Nanobody substitutions against a Planctomycetaceae antibiotic biosynthesis monooxygenase

This site on an antibiotic biosynthesis monooxygenase from Planctomycetaceae posed a problem of mixed chemistry. Nonpolar side chains lay among arginines and exposed backbone groups, so a binder had to cover greasy surface without stranding polar atoms. The structures and effects on binding described here came from computation, not experiment.

Target sequence, possibly a single domain: MIYVNVLLTVREAADVPEIRQLLQKQGELSRAEPGCLRFEVYQSKNDSKVFILNEHWESQTALDAHRLAEAYTTIYVPRVLPRVDRVPHPSGLVQ

Starting nanobody: QVQLVESGGGSVQPGESLRLSCQASGRGLSVIYMAWYRQAPGKQRELVARISSKDIIKYGDSAWGRFTISRDNTRNTVYLQMTSLNVEDTAVYYCNGLFSDADNPFNIYLYWGRGTQVTVSS

Backbone model:
Amino acid sequence: MIYVNVLLTVREAADVPEIRQLLQKQGELSRAEPGCLRFEVYQSKNDSKVFILNEHWESQTALDAHRLAEAYTTIYVPRVLPRVDRVPHPSGLVQ
Amino acid sequence: QVQLVESGGGSVQPGESLRLSCQASGRGLSVIYMAWYRQAPGKQRELVARISSKDIIKYGDSAWGRFTISRDNTRNTVYLQMTSLNVEDTAVYYCNGLFSDADNPFNIYLYWGRGTQVTVSS
């Protein structure tokens, strides 16, 4: 099980509405990918530029495939990443 | 940091071939994939071909059996072999690469080359 929490901060306020729509579509596509156990997109209520991706992947193989899948290659990399500051937090579950 | 440098562009006649090269230089980064995009005048940039570090290949519609992407791991170089060129292939061809940090592989970075012109005309 691989847990990743990704913090995205949109650089330009004017881009926020488009980035929200793109991340919504990315979430939709990613949840349909083999080995994706969770893909949730949250927008901060304190700062509308801030988004959090809460991701659960069954295996490293599933995550590697995700990096070559439609959501990642056609939405995330070309349209989201150029307009955000990204901080990934690969995580362990605390119980 | 990574720098992507394209070469091999130029002018050719319809039916001829060209081979584009893109060399990635830099330290501390691992290739996730490298790709060729193109942009013709008045058109949107489009994927031509992509190859992953595991040799998983995707071709865009424009490549349809005429173009071949390959890579040389030892030189961090990706190639685009273009055959049976026609005037509609005239465009600026851009190298693109997605990399991960070797020490922190969840950190990813996208780089673009400056592009190389391909012109097909009689």

Numbering runs sequentially along each chain, without an antibody scheme. The binder's CDR1 and CDR2 met a helical surface around target R67 and L68, while CDR3 reached the target's strands and the loop from V77 to P82. All substitutions were in the binder, and each candidate was built on and compared with the working design, the best up to that point.

N107H altered a CDR3 asparagine that grazed target R86 and P88. By the model's reckoning, it bound as well as the working design and was not kept. The histidine rested against P88, apparently adding little.

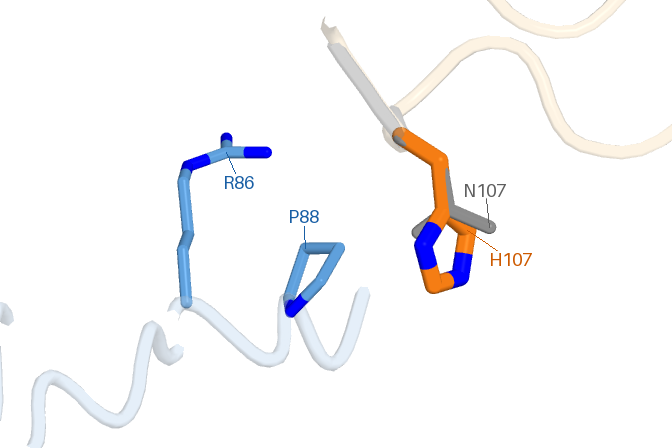
N107H beside target R86 and P88, with the old side chain gray, the new one orange and target residues blue. Each close-up shows one of several predicted models, with close polar atoms joined by dashes; the text follows the consensus of the predictions, so the two can differ.

The binder was next changed by L110R, at a CDR3 leucine lying against target V77. Predicted binding was impaired. The arginine only brushed V77 and P82, so it probably traded a nonpolar contact for a charge with no partner.

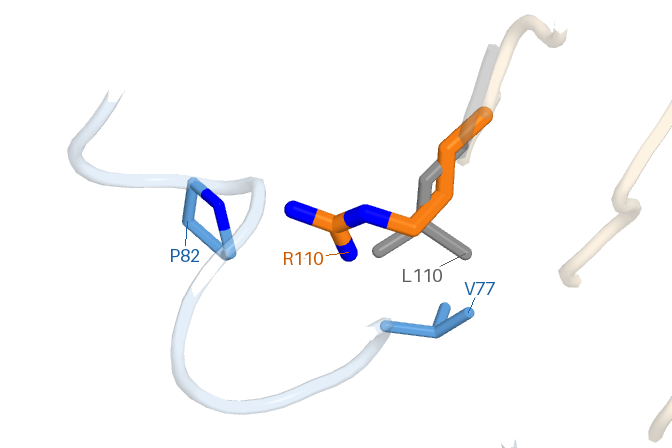
L110R with target V77 and P82.

F106L replaced a CDR3 ring that sat among target I2, V4, L63, P88 and P90, its backbone hydrogen-bonded to R86. The computed call was that binding went down. Leucine kept the backbone bond but no longer reached I2 or L63, and likely filled this nonpolar pocket less well.

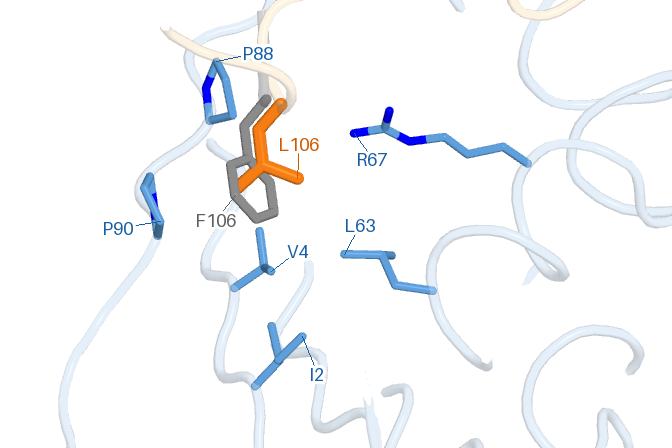
F106L with target I2, V4, L63, R67, P88 and P90.

P105Q replaced a CDR3 proline whose backbone hydrogen-bonded to target R67. The model rated the variant a stronger binder, and it became the working design. Glutamine preserved that bond and added side-chain hydrogen bonds to target Q60 and R67. Its amide, both donor and acceptor, plausibly suited this polar stretch of helix.

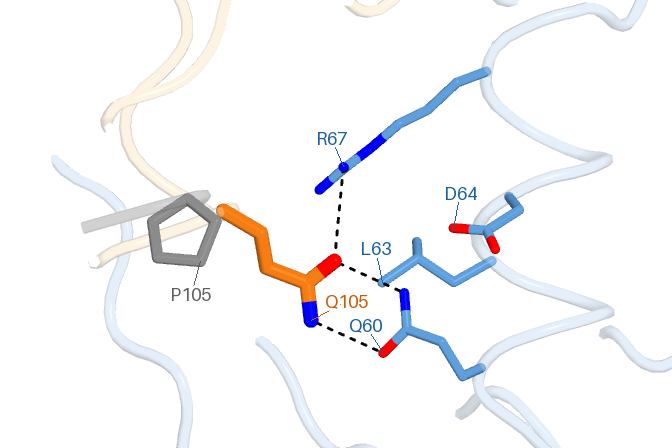
P105Q with target Q60, L63, D64 and R67.

L98I+F106V changed both the pocket ring and a CDR3 leucine that lay against target Y72 and V77. A large loss of predicted binding followed. The model could not place the binder reliably, leaving no contacts to interpret. Valine may have been too small for the pocket, but neither substitution was tested alone.

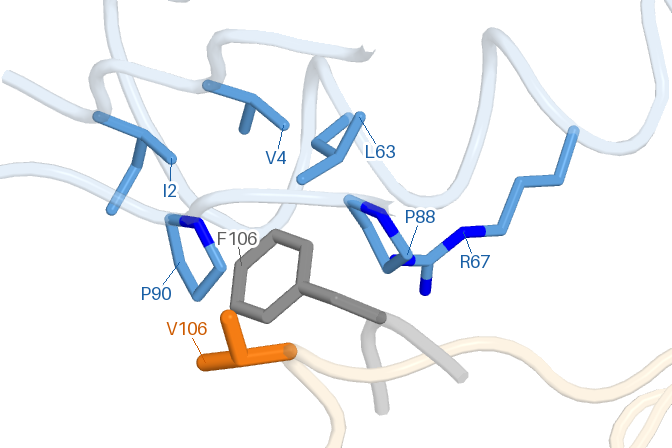
F106V, from L98I+F106V, with target I2, V4, L63, R67, P88 and P90.

L98T+L110F altered the leucine against target Y72 and V77 and the leucine against V77 alone. The prediction was that binding fell steeply. The new phenylalanine spread over target V77, L81 and P82, but the threonine hardly reached its partners. Binder F106 also lost target P88, and binder I108 lost target L81, suggesting that the pair unsettled CDR3.

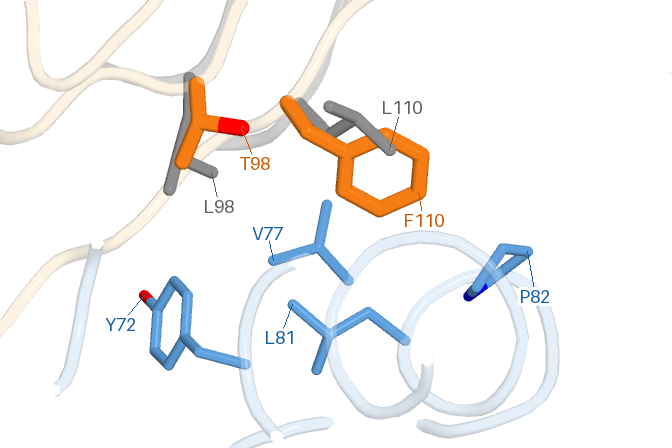
L98T+L110F with target Y72, V77, L81 and P82.

Q105N shortened the glutamine that hydrogen-bonded to target Q60 and R67. In the model, this made a weaker binder. Only the backbone bond to R67 survived, so the same amide, one carbon shorter, apparently could not span the gap.

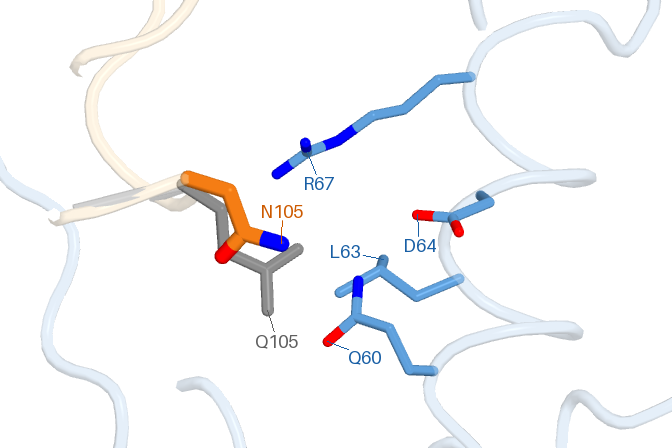
Q105N with target Q60, L63, D64 and R67.

F106W enlarged the ring among target I2, V4, L63, P88 and P90. There was no net effect on predicted binding, and phenylalanine stayed. Tryptophan made the same contacts, including the backbone bond to target R86. The pocket seemed to accept extra bulk without rewarding it.

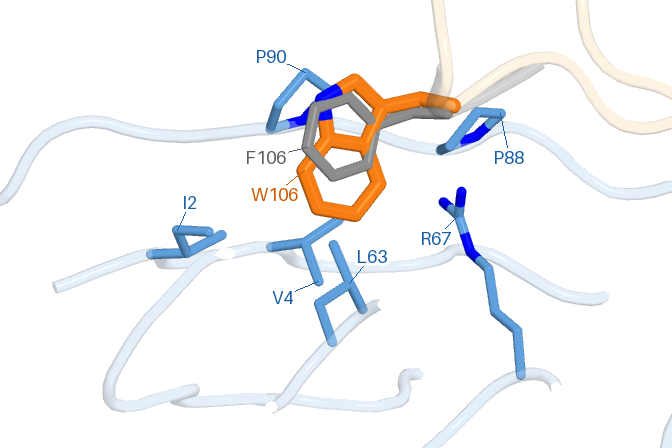
F106W with target I2, V4, L63, R67, P88 and P90.

K54Q+I108R replaced a CDR2 lysine, salt-bridged to target D64 in the working design, and a CDR3 isoleucine against target L81 and R86. Computed binding was sharply down. No dependable arrangement of the complex emerged. Removing the salt bridge or putting a positive charge near R86 could each have contributed.

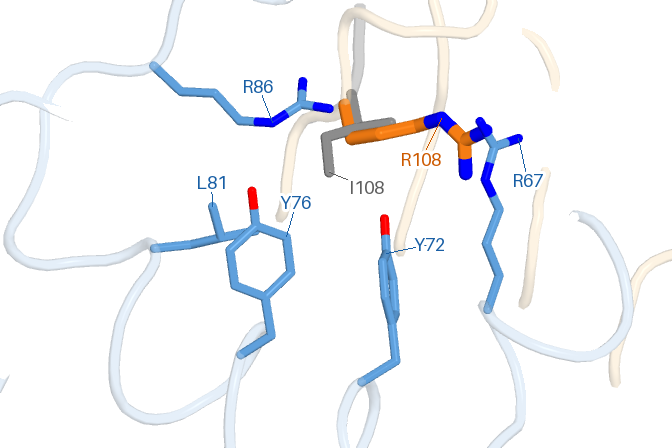
I108R, from K54Q+I108R, overlaid on the working design's pose with target R67, Y72, Y76, L81 and R86.

F106Y added a hydroxyl to the ring among target I2, V4, L63, P88 and P90. The model judged it about as good as the working design, which was retained. Tyrosine gave up I2 and L63, just as leucine had, so those lost contacts alone did not explain leucine's result. A broad aromatic face against the remaining residues may have mattered more.

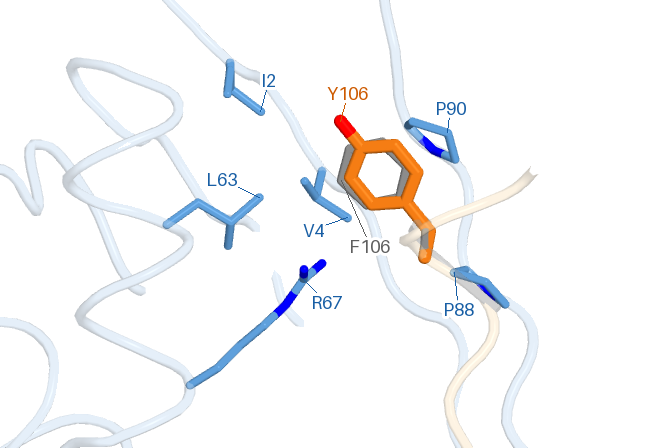
F106Y with target I2, V4, L63, R67, P88 and P90.

I56T+F106H changed a CDR2 isoleucine against target L68 together with the pocket phenylalanine. The modelled result was impaired binding. Threonine still met L68, while histidine held target P88, P90 and the bond to R86 but lost I2, V4 and L63. Binder R50 also lost its hydrogen bond to the L68 backbone. Both replacements were smaller and more polar, and either could have suited its nonpolar surroundings poorly.

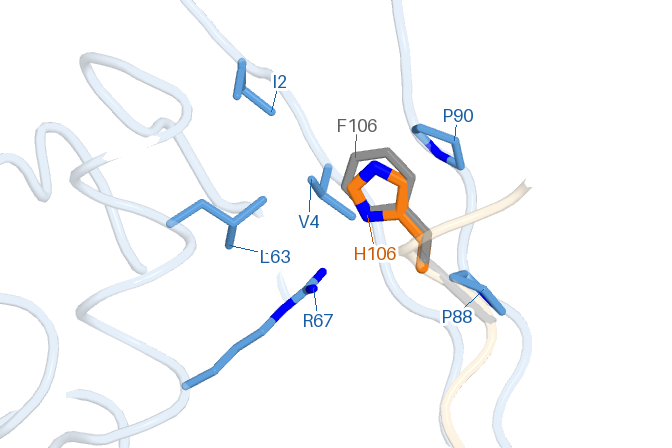
F106H, from I56T+F106H, with target I2, V4, L63, R67, P88 and P90.

S52H+F106Y combined the pocket tyrosine with a replacement for the small CDR2 serine against target L68. Here the computed call was far weaker binding. Tyrosine made its earlier contacts and histidine touched L68, but binder Y33 lost L68 and binder R50 lost its bond to that residue's backbone. Since F106Y alone had been neutral, crowding by the histidine was the likelier cause.

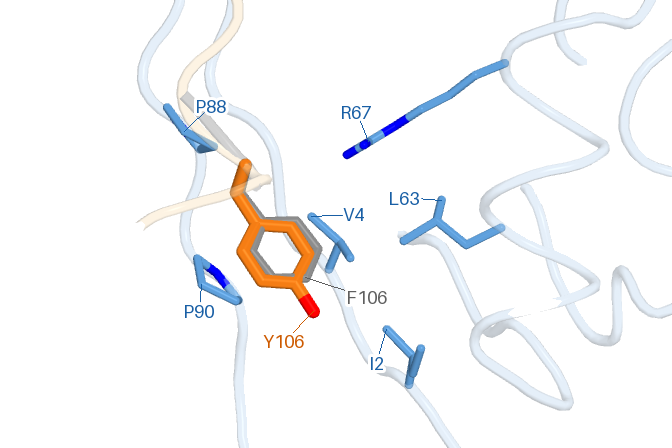
F106Y, from S52H+F106Y, with target I2, V4, L63, R67, P88 and P90.

Y33T+L110N replaced a CDR1 tyrosine against target L68 and the leucine against target V77. By the model's reckoning this was a stronger binder, and both substitutions joined P105Q in the working design. Threonine scarcely reached L68, while asparagine hydrogen-bonded to the V77 backbone and lay against target L81, which binder I108 released. Binder R50 gained side-chain contact with L68, and framework Y37 met target P78 and bonded to the target T73 backbone. The binder seemed to have reseated, though the credit could not be divided between the substitutions.

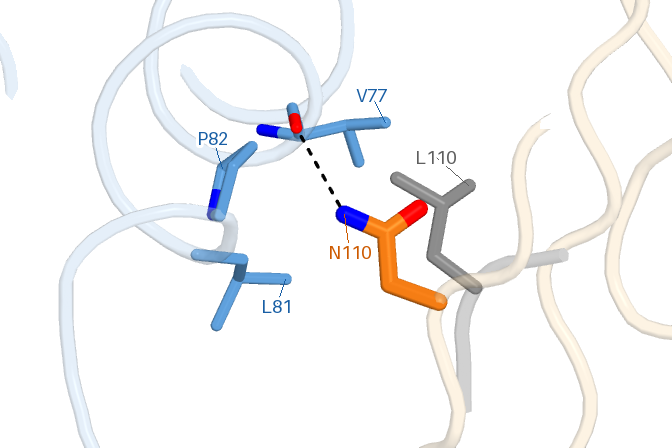
L110N, from Y33T+L110N, with target V77, L81 and P82.

L98V+F106V put valine in place of both the leucine against target Y72 and V77 and the ring in the nonpolar pocket. What followed for predicted binding was a large impairment. As with L98I+F106V, the model found no trustworthy position for the binder. The shared F106V was a natural suspect, but both candidates also put a beta-branched side chain at position 98, so the cause remained open.

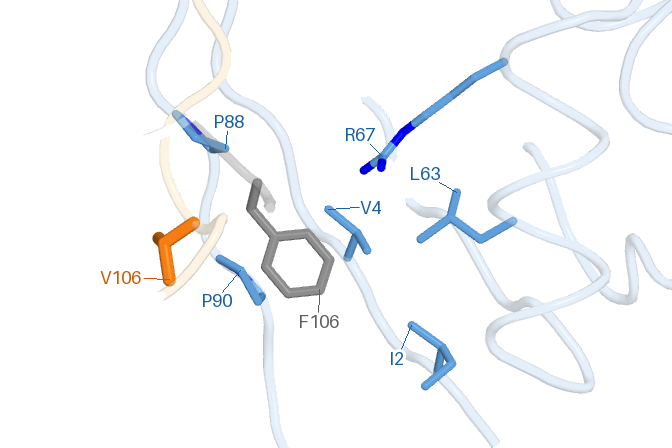
F106V, from L98V+F106V, with target I2, V4, L63, R67, P88 and P90.

L29S+N110L altered a CDR1 leucine with no persistent target contact and the asparagine at target V77 and L81. The computed call was that binding dropped steeply. Serine also made no steady contact, the restored leucine touched V77 and L81 without the hydrogen bond, and binder L98 lost V77. The missing bond may have mattered, but so may a role for L29 in supporting CDR1.

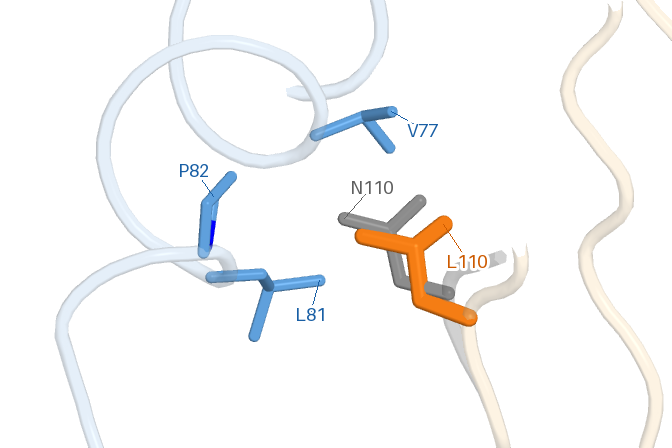
N110L, from L29S+N110L, with target V77, L81 and P82.

I32E put an acid in place of a CDR1 isoleucine lying against target R67. The model rated this a weaker binder than the working design. Glutamate only skimmed the arginine and formed no salt bridge, and binder L98 lost target V77. The isoleucine's close nonpolar fit was apparently worth more than a nearby opposite charge.

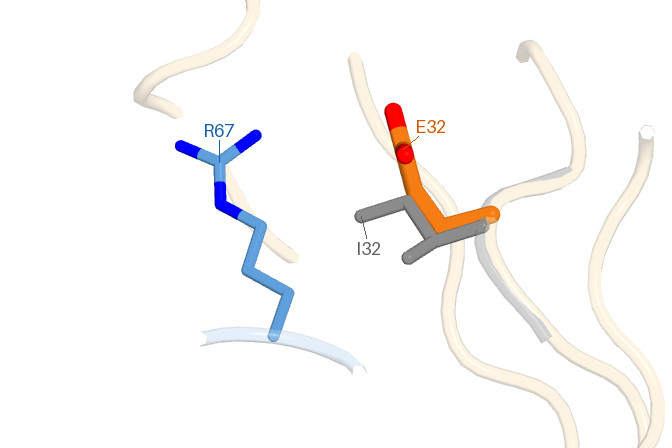
I32E with target R67.

R50L+I108Y changed the CDR2 arginine that bonded to the target L68 backbone and lay against L68 and T73, along with the isoleucine against target R86. Predicted binding was impaired. Leucine lost the bond and only grazed both residues, while tyrosine hydrogen-bonded to target Y72 and R86. Binder K54 gained a salt bridge to target D64, but binder I32, S52 and L98 came away from target R67, L68 and V77, respectively. The new polar contacts apparently did not make up for the looser fit, though neither substitution could be blamed alone.

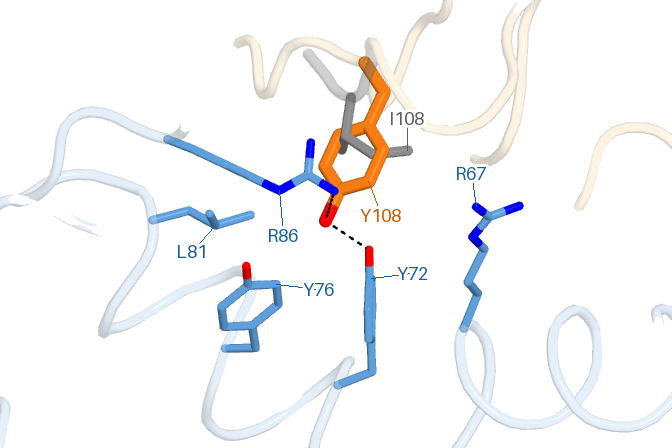
I108Y, from R50L+I108Y, with target R67, Y72, Y76, L81 and R86.

I56L+N110I replaced the isoleucine against target L68 and the asparagine at target V77 and L81. In the model, binding was down. Leucine still met L68, and the new isoleucine kept L81 but could not bond to the V77 backbone. Binder Q44, K54 and K58 gained contacts with target R79, D64 and L68, respectively, yet binder R50 lost its bond to the L68 backbone, S52 lost L68 and L98 lost V77. The two missing hydrogen bonds may have outweighed the gains.

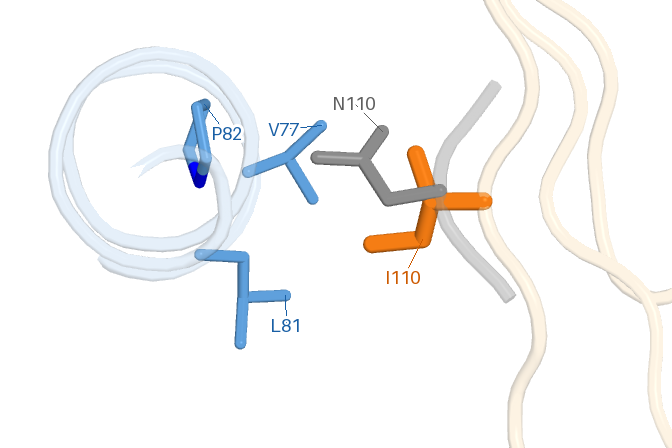
N110I, from I56L+N110I, with target V77, L81 and P82.

The best design overall carried Y33T+P105Q+L110N. It was predicted to bind far better than the starting nanobody, and its interface was modelled with confidence.

Final nanobody: QVQLVESGGGSVQPGESLRLSCQASGRGLSVITMAWYRQAPGKQRELVARISSKDIIKYGDSAWGRFTISRDNTRNTVYLQMTSLNVEDTAVYYCNGLFSDADNQFNIYNYWGRGTQVTVSS

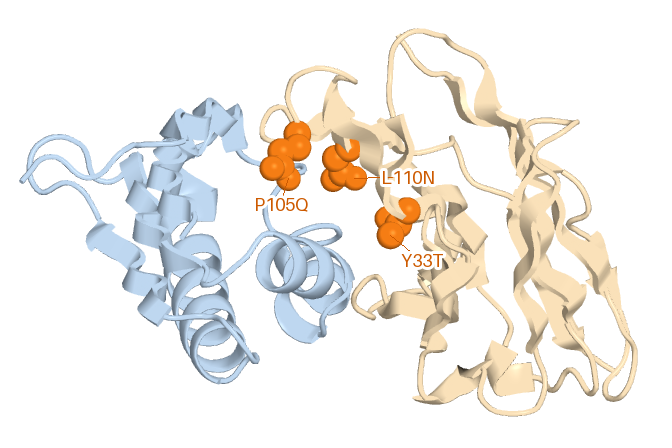
The final complex, with the target pale blue, the binder pale orange and the side chains that differ from the start as orange spheres.

Against this target, the predictions favored a large aromatic ring at binder position 106, in the pocket formed by target I2, V4, L63, P88 and P90. Phenylalanine, tryptophan and tyrosine served about equally. Beside it, position 105 did best with glutamine, whose amide was long enough to reach target Q60 and R67. At the target's V77 loop, they favored leucine at 98 and asparagine at 110, the latter bonding to the backbone and gained together with threonine at 33. Framework Y37 and W112 covered target P78 nearby. On the helical surface, the best design kept nonpolar I32 against target R67, with small S52, I56 and the backbone-bonding R50 around target L68.

The predictions disfavored leucine at 106, asparagine at 105, arginine at 110 and glutamate at 32, each tested alone. Paired substitutions gave less certain warnings against valine or histidine at 106, beta-branched residues at 98, bulk at 52, a positive charge at 108, and giving up the hydrogen bonds made by R50 and N110.